The target is an HTH arsR-type domain-containing protein from Pseudomonadota.

Target sequence: MDEIHAVSALSALAQTSRLQVFRLLVRNGPAGLAAGDIAQKLAIPHNTLSTHLAILTRAGLLDSTRFGRSIVYRIDPEGIQQLLNHLIQDCCNGKPELCGPLLSSPSARRRTATT

Starting binder sequence: SFDIKKLAKTPSDLIDAVKTMIAPRTIRMVLRLNGLDDDDDTSPGARRVRRRAARLAKIAVEVFDDFLEYLQ

The two are predicted to dock like this:
Amino acid sequence: MDEIHAVSALSALAQTSRLQVFRLLVRNGPAGLAAGDIAQKLAIPHNTLSTHLAILTRAGLLDSTRFGRSIVYRIDPEGIQQLLNHLIQDCCNGKPELCGPLLSSPSARRRTATT
Amino acid sequence: SFDIKKLAKTPSDLIDAVKTMIAPRTIRMVLRLNGLDDDDDTSPGARRVRRRAARLAKIAVEVFDDFLEYLQ
């Protein structure tokens, strides 16, 4: 992920309704919610919500699954991880102890003392 | 690469240390993309970019908190 993409993802959340959708889906959990349920819970018109869901999905913040005529939306944890990784990646330069537990590859960690 | 998912299993003081870095990092990123590394620029355009940087930084911190909640 580059800086332009990271800013674009944050910008997708810089709107009241889109932030409300995001936070609802965070608290709802990994199963997600159908678009109609999101509209009802947030009192957002269906056509407006459809636009917001498309923006959030294109930004990599949401994922969706189609079940017949229903589309279920949920958080995309890989997209959010890529965004947050980009924002945090430089912390290692000043505090190497933060990087050890947070590195994605076991081969990137040194094992000096264990048991 | 950095694996944010491991933060859910990390001590809270380490999480707080990481969290304090998010807003300044986000602000520097937004300013850099707009050619504003100089604090001396007081133009209306520069002020608008700084306000947007502050707003996006607040959102970035909120996303961090929300994702930690999501992982638990």
């Amino acid at each position: 992920m580059d800086e332009i993409h990271a800013v674009s993802a944050l910008s997708a959340l810089a709107q009241t309704s889109r932030l409300q959708v995001f936070r609802l889906l965070v608290r709802n959990g990994p199963a997600g919610l159908a678009a109609g349920d999101i509209a009802q819970k947030l009192a957002i018109p269906h056509n407006t919500l459809s636009t917001h869901l498309a923006i959030l999905t294109r930004a990599g913040l949401l994922d969706s699954t189609r079940f017949g005529r229903s589309i279920v939306y949920r958080i995309d944890p890989e997209g959010i991880q890529q965004l947050l990784n980009h924002l945090i990646q430089d912390c290692c330069n000043g505090k190497p102890e933060l990087c050890g537990p947070l590195l994605s590859s076991p081969s990137a960690r040194r094992r000096t003392a264990t048991t | 690469s950095f694996d944010i998912k491991k933060l859910a299993k990390t001590p809270s003081d380490l999480i707080d240390a990481v969290k304090t870095m998010i807003a300044p990092r986000t602000i520097r990123m937004v300013l850099r993309l707009n050619g504003l590394d100089d604090d001396d620029d007081t133009s209306p355009g520069a002020r608008r970019v700084r306000r947007r940087a502050a707003r996006l930084a607040k959102i970035a911190v909120e996303v961090f908190d929300d994702f930690l909640e999501y992982l638990q």

All structures and binding changes here are computed by a model, not measured.

## Round 1

Would the binder be predicted to bind better or worse after D3S, I22V, R25E and L33M? Far worse, apparently. The model cannot place this variant reliably, leaving the cause unclear. In the starting design, binder Ile22 rests on target Ile88, Arg25 pairs with target Asp90, and Leu33 covers target Glu3, Ile4 and Val7.

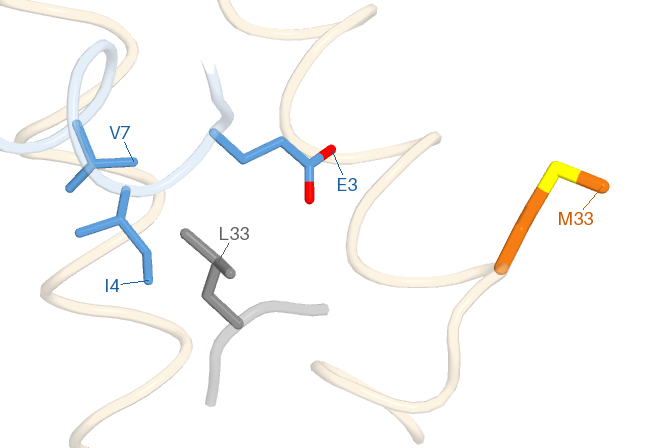
L33M, overlaid on the earlier pose, near target Glu3, Ile4 and Val7 (old side chain gray, new orange, target blue). Only one of the repeated predictions is pictured each time, with dashes for its possible hydrogen bonds; the text counts only contacts that most of the models share.

## Round 2

Are K6L, R32Y, L33W and F67Y together an upgrade? No, a large predicted downgrade. Binder Tyr67 hydrogen-bonds to target Gln81 but leaves Pro77. The binder also loses Arg32's salt bridge to target Glu3 and Lys6's hydrogen bond to target Leu103, while Trp33 covers less than leucine did. The losses seem to outweigh the new bond.

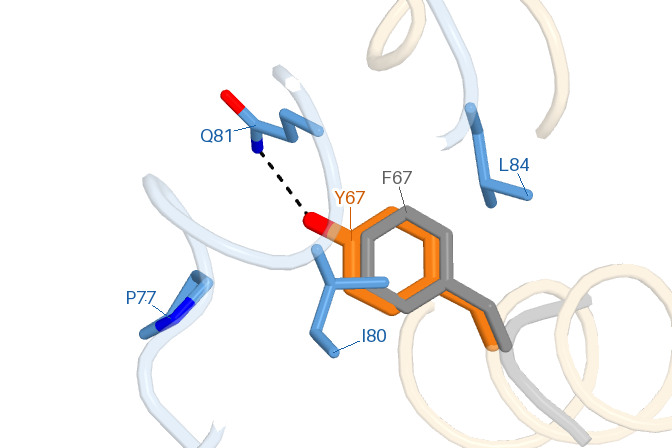
F67Y beside target Pro77, Ile80, Gln81 and Leu84.

## Round 3

Is the T10D, L14A, V18I and S43A variant likely to gain or lose affinity? Likely neither; predicted affinity holds. Binder Ala14 gives up most of leucine's contact with target Leu98 and Pro101, while Ile18 keeps target Ile88 and trades Leu98 for Leu102. Binder positions 10 and 43 offer little contact either way. The starting design remains the current lead.

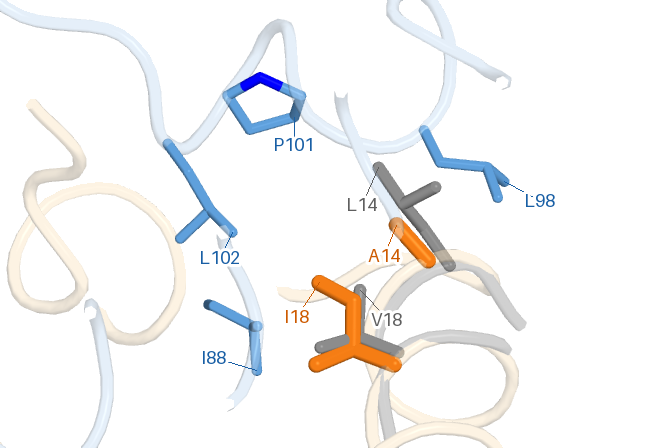
V18I and L14A near target Ile88, Leu98, Pro101 and Leu102.

## Round 4

Tighter or looser binding after R25Y, A60M and Y70H? Much looser, the model predicts, with no dependable pose. Binder Ala60 sits against target Leu10, where methionine may not fit. The other swaps remove Arg25's bridge to target Asp90 and shrink the ring lying on target Val26, Gly29, Pro30 and Ile75.

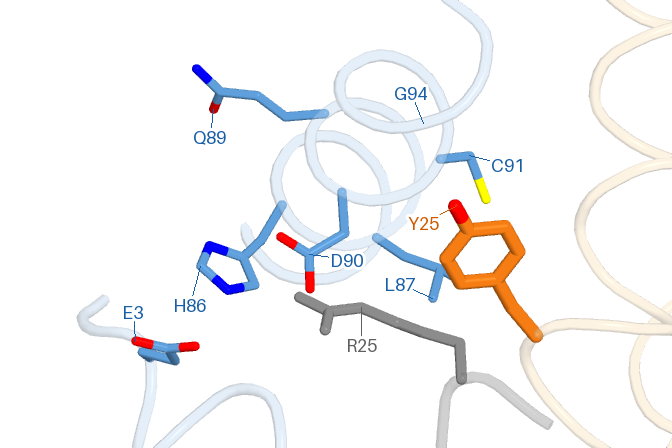
R25Y near target His86, Leu87, Asp90 and Cys91.

## Round 5

Is predicted binding worse or better with D3T, I22W and I59Y? Far worse, and the binder's placement is uncertain. Binder Ile22 normally meets target Ile88, and Ile59 meets target Leu13 and Ala14. Large rings could crowd either spot. Binder position 3 binds through its backbone, making it a less obvious suspect.

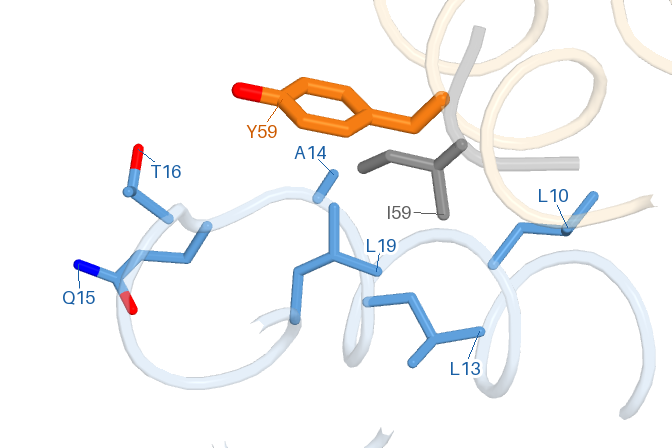
I59Y near target Leu10, Leu13, Ala14 and Leu19.

## Round 6

Is the L14E, R32K, R52V and F64R variant predicted to improve on the current lead? No, it is a long step backward. Binder Lys32 preserves the bridge to target Glu3, but Val52 cannot hydrogen-bond to target Ser11. Binder Glu14 loses target Leu98, and Arg64 loses target Ile88. Putting charges against these greasy residues is plausibly costly.

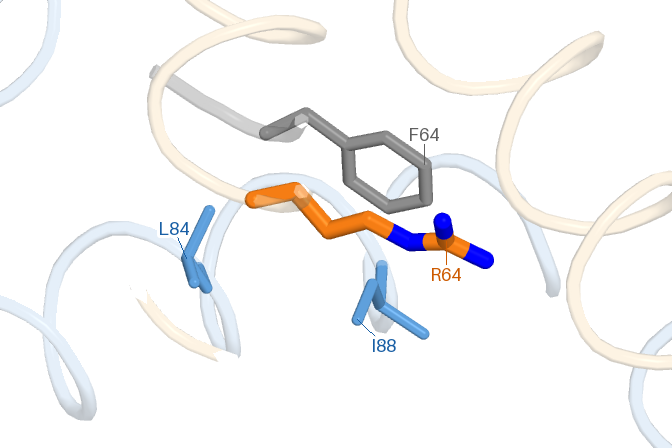
F64R beside target Leu84 and Ile88.

## Round 7

Would the binder bind better or worse after L33Y, R52A and R55V? Far worse, by prediction, and no trustworthy pose emerges. The swaps remove the binder arginines that hydrogen-bond to target Ser11 and the Ala14 backbone. They also put a ring where leucine fits against target Glu3, Ile4 and Val7. These effects cannot be separated.

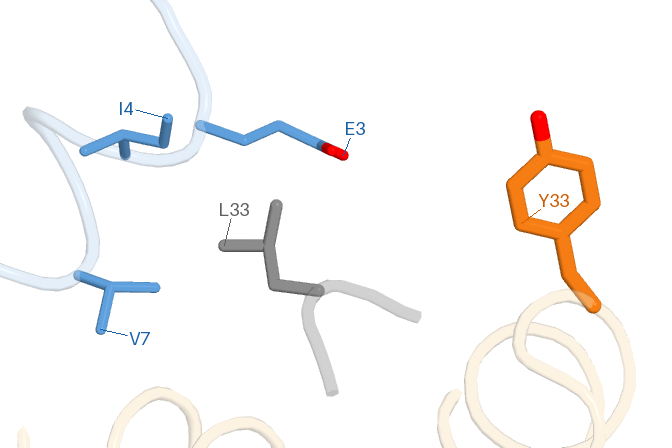
L33Y, overlaid on the earlier pose, near target Glu3, Ile4 and Val7.

## Round 8

Do I4F, R25T and D66L amount to an upgrade? Yes, a predicted upgrade. Binder Phe4 keeps target Gln81 and Leu84 and extends to Asn85 and Ile88. Thr25 touches target Leu87 and Cys91, and Leu66 lies on target Phe22 and Val26. Salt bridges to target Asp90 and Arg23 disappear, suggesting that added nonpolar contact more than repays them, though no swap earns credit alone. This becomes the current lead.

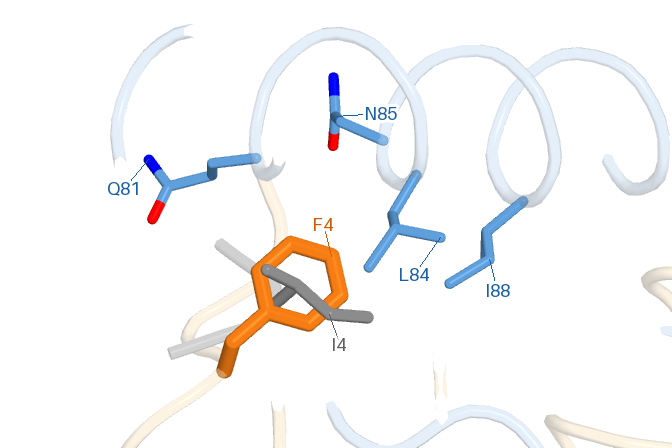
I4F, with the old binder overlaid on the new pose, beside target Gln81, Leu84, Asn85 and Ile88.

## Round 9

Is the T10S, D13E, M21I and L36V variant likely to gain or lose affinity? Likely to gain, says the model. Binder Ile21 meets target Cys91 and Leu98 just as methionine did, and the other swapped residues make no lasting target contact. Elsewhere, binder Arg55 regains the hold on target Ala14 that lapsed in round 8, and Leu66 reaches target Arg23. The benefit may therefore be indirect. All four swaps join the current lead.

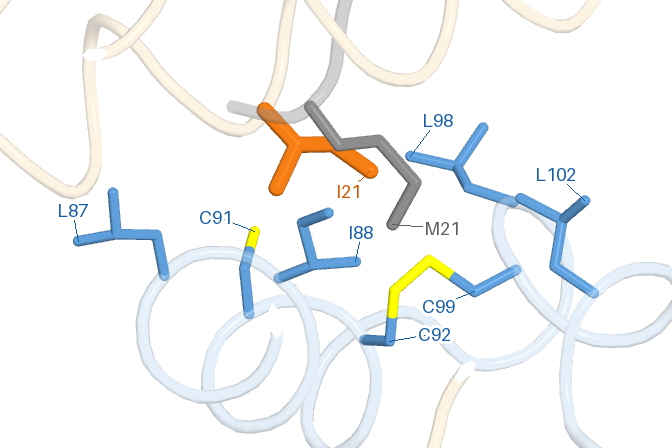
M21I near target Ile88, Cys91 and Leu98.

## Round 10

Tighter or looser binding after F4V, E62S and L66V? Looser, as modelled. Binder Val4 gains a backbone hydrogen bond to target Asn85 but no longer reaches Leu84 or Ile88. Ser62 reduces the salt bridge with target Arg23 to a hydrogen bond, and Val66 loses that arginine. The shorter side chains probably leave too much surface uncovered.

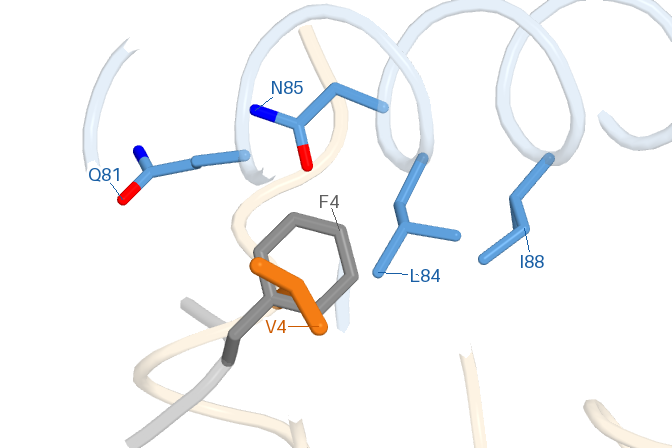
F4V beside target Gln81, Leu84, Asn85 and Ile88.

## Round 11

Is binding worse or better with F2T, L33N and L66M? Neither; it is predicted to be about unchanged. Binder Met66 keeps leucine's partners, while Asn33 retains only target Val7. Thr2 hydrogen-bonds to target Asn85 but abandons the ring's broad contact, including target Ile88, Cys92 and Leu102. The contacts do not explain why this costs so little. The current lead stays.

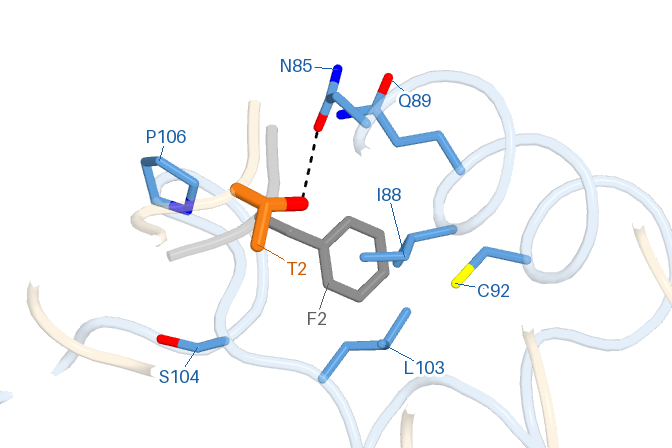
F2T near target Asn85, Ile88, Cys92 and Leu103.

## Round 12

Would F4Y, R52S, L66F and F67S be expected to improve on the current lead? No, they are a step backward. Binder Tyr4 adds hydrogen bonds to target Asn85, and Phe66 keeps leucine's partners. However, Ser52 loses target Ser11, and Ser67 loses target Pro77, Ile80 and Gln81. Uncovering that largely nonpolar patch is a plausible cost.

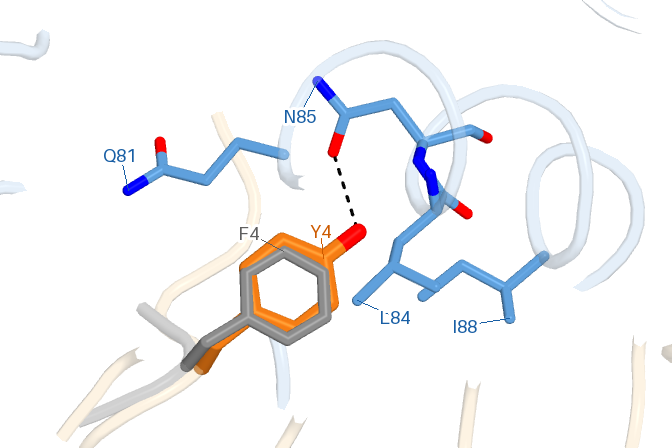
F4Y beside target Gln81, Leu84, Asn85 and Ile88.

## Round 13

Would the binder bind better or worse after S1T, L33F, E62K and V63Y? Far worse, the prediction says. Binder Lys62 puts a like charge where glutamate paired with target Arg23, and loses the contact. Tyr63 leaves target Phe22 and Leu84 for Leu19 and Arg23, perhaps for lack of room. Thr1 keeps only its backbone bonds to target Ser104, and Phe33 loses target Glu3.

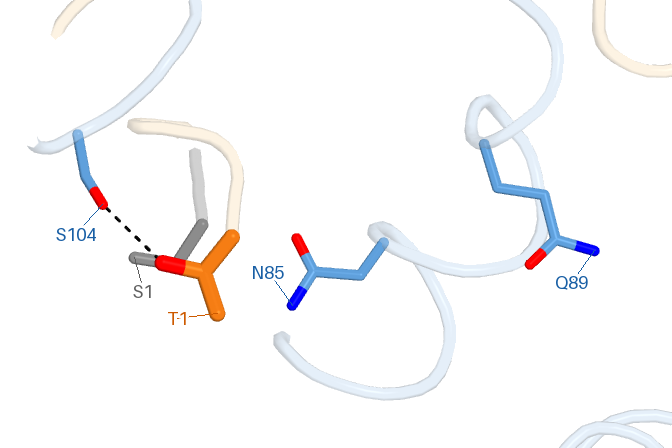
S1T near target Asn85, Gln89 and Ser104.

## Round 14

Is the combination of F2Y, L7I and V30E an upgrade? No, more of a predicted sidegrade, so it is not kept. Binder Tyr2 holds target Asn85, Ile88 and Leu103 but covers less than phenylalanine. Ile7 slips off target Leu102, and Glu30, like valine, only grazes target Val7. Backbone bonds to target Leu102 and Ser104 also vanish, suggesting that the binder's N-terminal attachment has some slack.

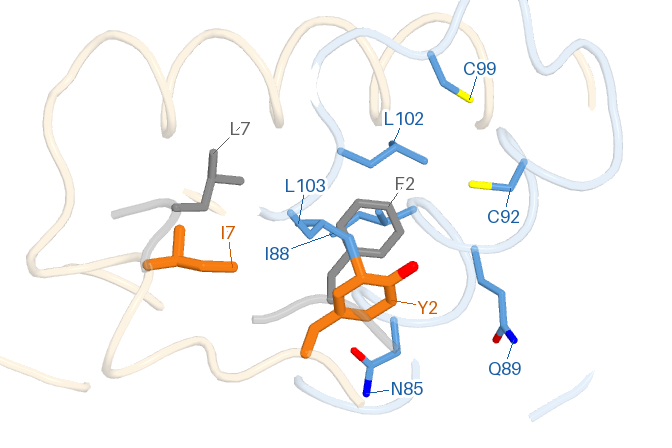
F2Y and L7I near target Asn85, Ile88, Leu102 and Leu103.

## Round 15

Is the I21V, T25D and V63L variant likely to gain or lose affinity? Likely neither; computed affinity holds, and the current lead stands. Binder Leu63 adds target Leu13, Ile80 and Leu83 to valine's partners. Val21 trades target Leu98 for Ile88, and Asp25 still touches target Leu87. More contact evidently need not improve the prediction, although the swaps may offset each other.

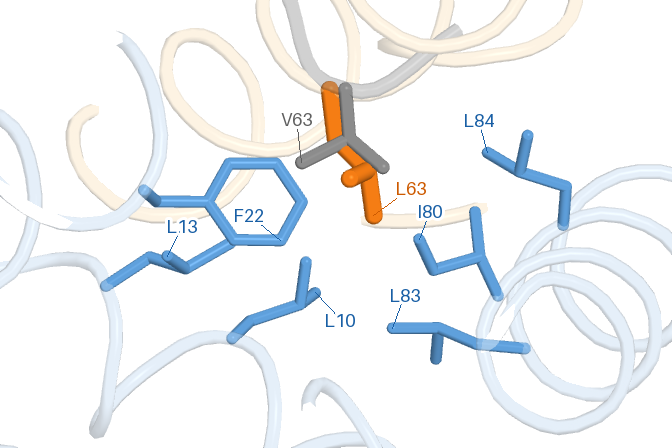
V63L among target Leu13, Phe22, Ile80, Leu83 and Leu84.

## Round 16

Tighter or looser binding after F4Y, L7A, I22S and E62L? Looser, according to the model. Binder Tyr4 again hydrogen-bonds to target Asn85, but loses Ile88. Ala7 and Ser22 only brush target Leu102 and Ile88, respectively, and Leu62 touches target Arg23 without a salt bridge. Thinner nonpolar cover and the lost charge pair may both contribute.

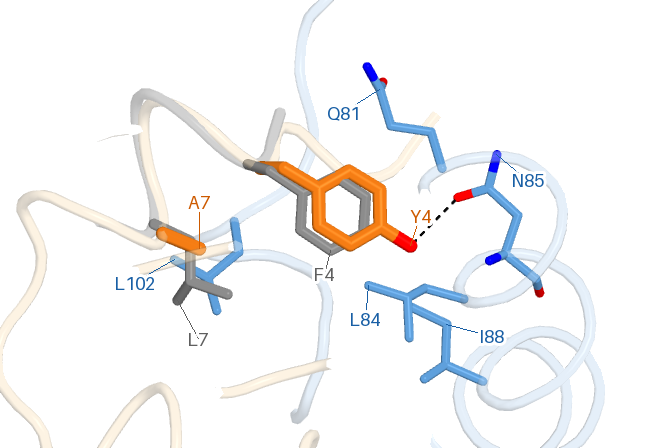
F4Y and L7A near target Asn85, Ile88 and Leu102.

## Round 17

Is predicted binding worse or better with F2E, E62Y and V63R? Far worse, with no reliable pose to inspect. The swaps remove binder Glu62's bridge to target Arg23 and introduce charges at two mostly nonpolar sites. Binder Arg63 is a reasonable suspect, since the valine it replaces faces target Phe22 and Leu84.

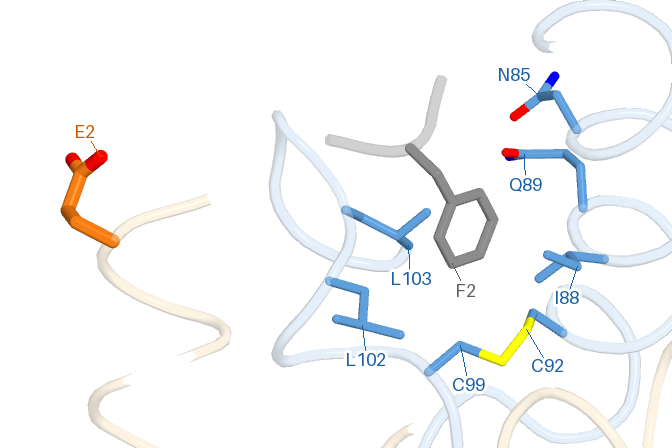
F2E, overlaid on the earlier pose, near target Ile88, Cys92, Leu102 and Leu103.

## Round 18

Is the F2W, T26V, R52V and V63W variant predicted to improve on the current lead? No, it is a large step backward. Binder Trp2 keeps most of phenylalanine's partners, Val26 settles against target Leu10 and Leu87, and Trp63 reaches as far as target Leu61. Yet binder Val52 loses target Ser11, Arg55 loses target Ala14, and Ile22 loses target Ile88. Tryptophan at 63 may be wedging the surfaces apart.

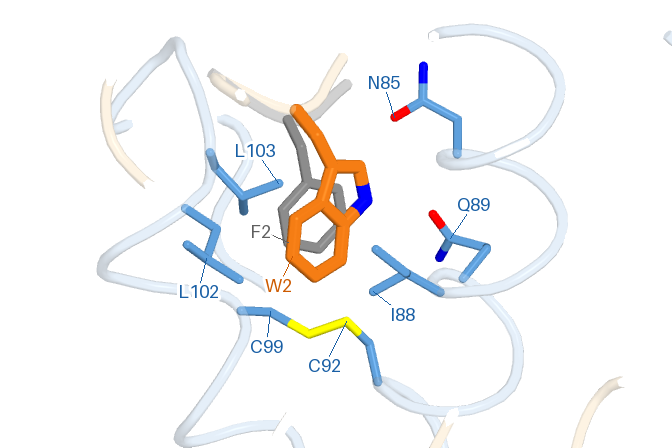
F2W near target Asn85, Ile88, Cys92 and Leu102.

## What the target wants

The best predicted design comes from round 9 and carries I4F, T10S, D13E, M21I, R25T, L36V and D66L.

Final sequence: SFDFKKLAKSPSELIDAVKTIIAPTTIRMVLRLNGVDDDDDTSPGARRVRRRAARLAKIAVEVFDLFLEYLQ

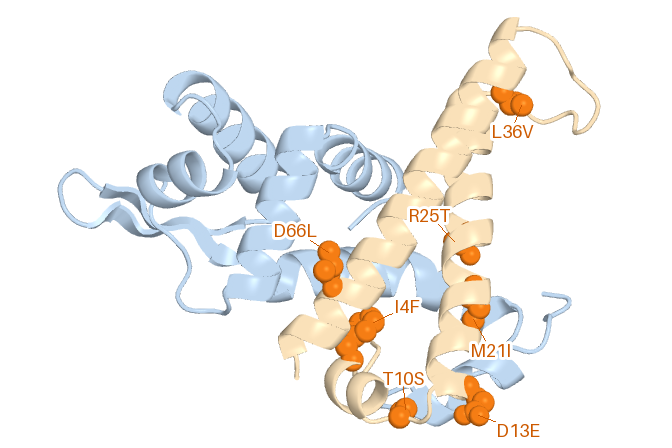
The final complex, target pale blue and binder pale orange, with changed side chains as orange spheres.

The predictions favor nonpolar cover of the target's helices, though grouped swaps make each preference tentative. Binder Phe4, Ile22, Phe64 and Phe67 cover the region of target Ile80, Leu84 and Ile88, with Ile21 and Thr25 nearby at target Cys91 and Leu87. Around target Phe22 and Val26, the model favors valine or leucine at binder position 63 and leucine or methionine at 66, with Tyr70 alongside.

The polar contacts to keep are binder Glu62 with target Arg23 and binder Arg52 with target Ser11, since every variant replacing either has weaker predicted binding. The original salt bridges at binder positions 25 and 66 appear dispensable, and position 2 tolerates threonine or tyrosine.

The predictions discourage aromatic rings at binder positions 22, 33, 59 and 63, charges at 63 and 64, and small side chains at 4 and 67.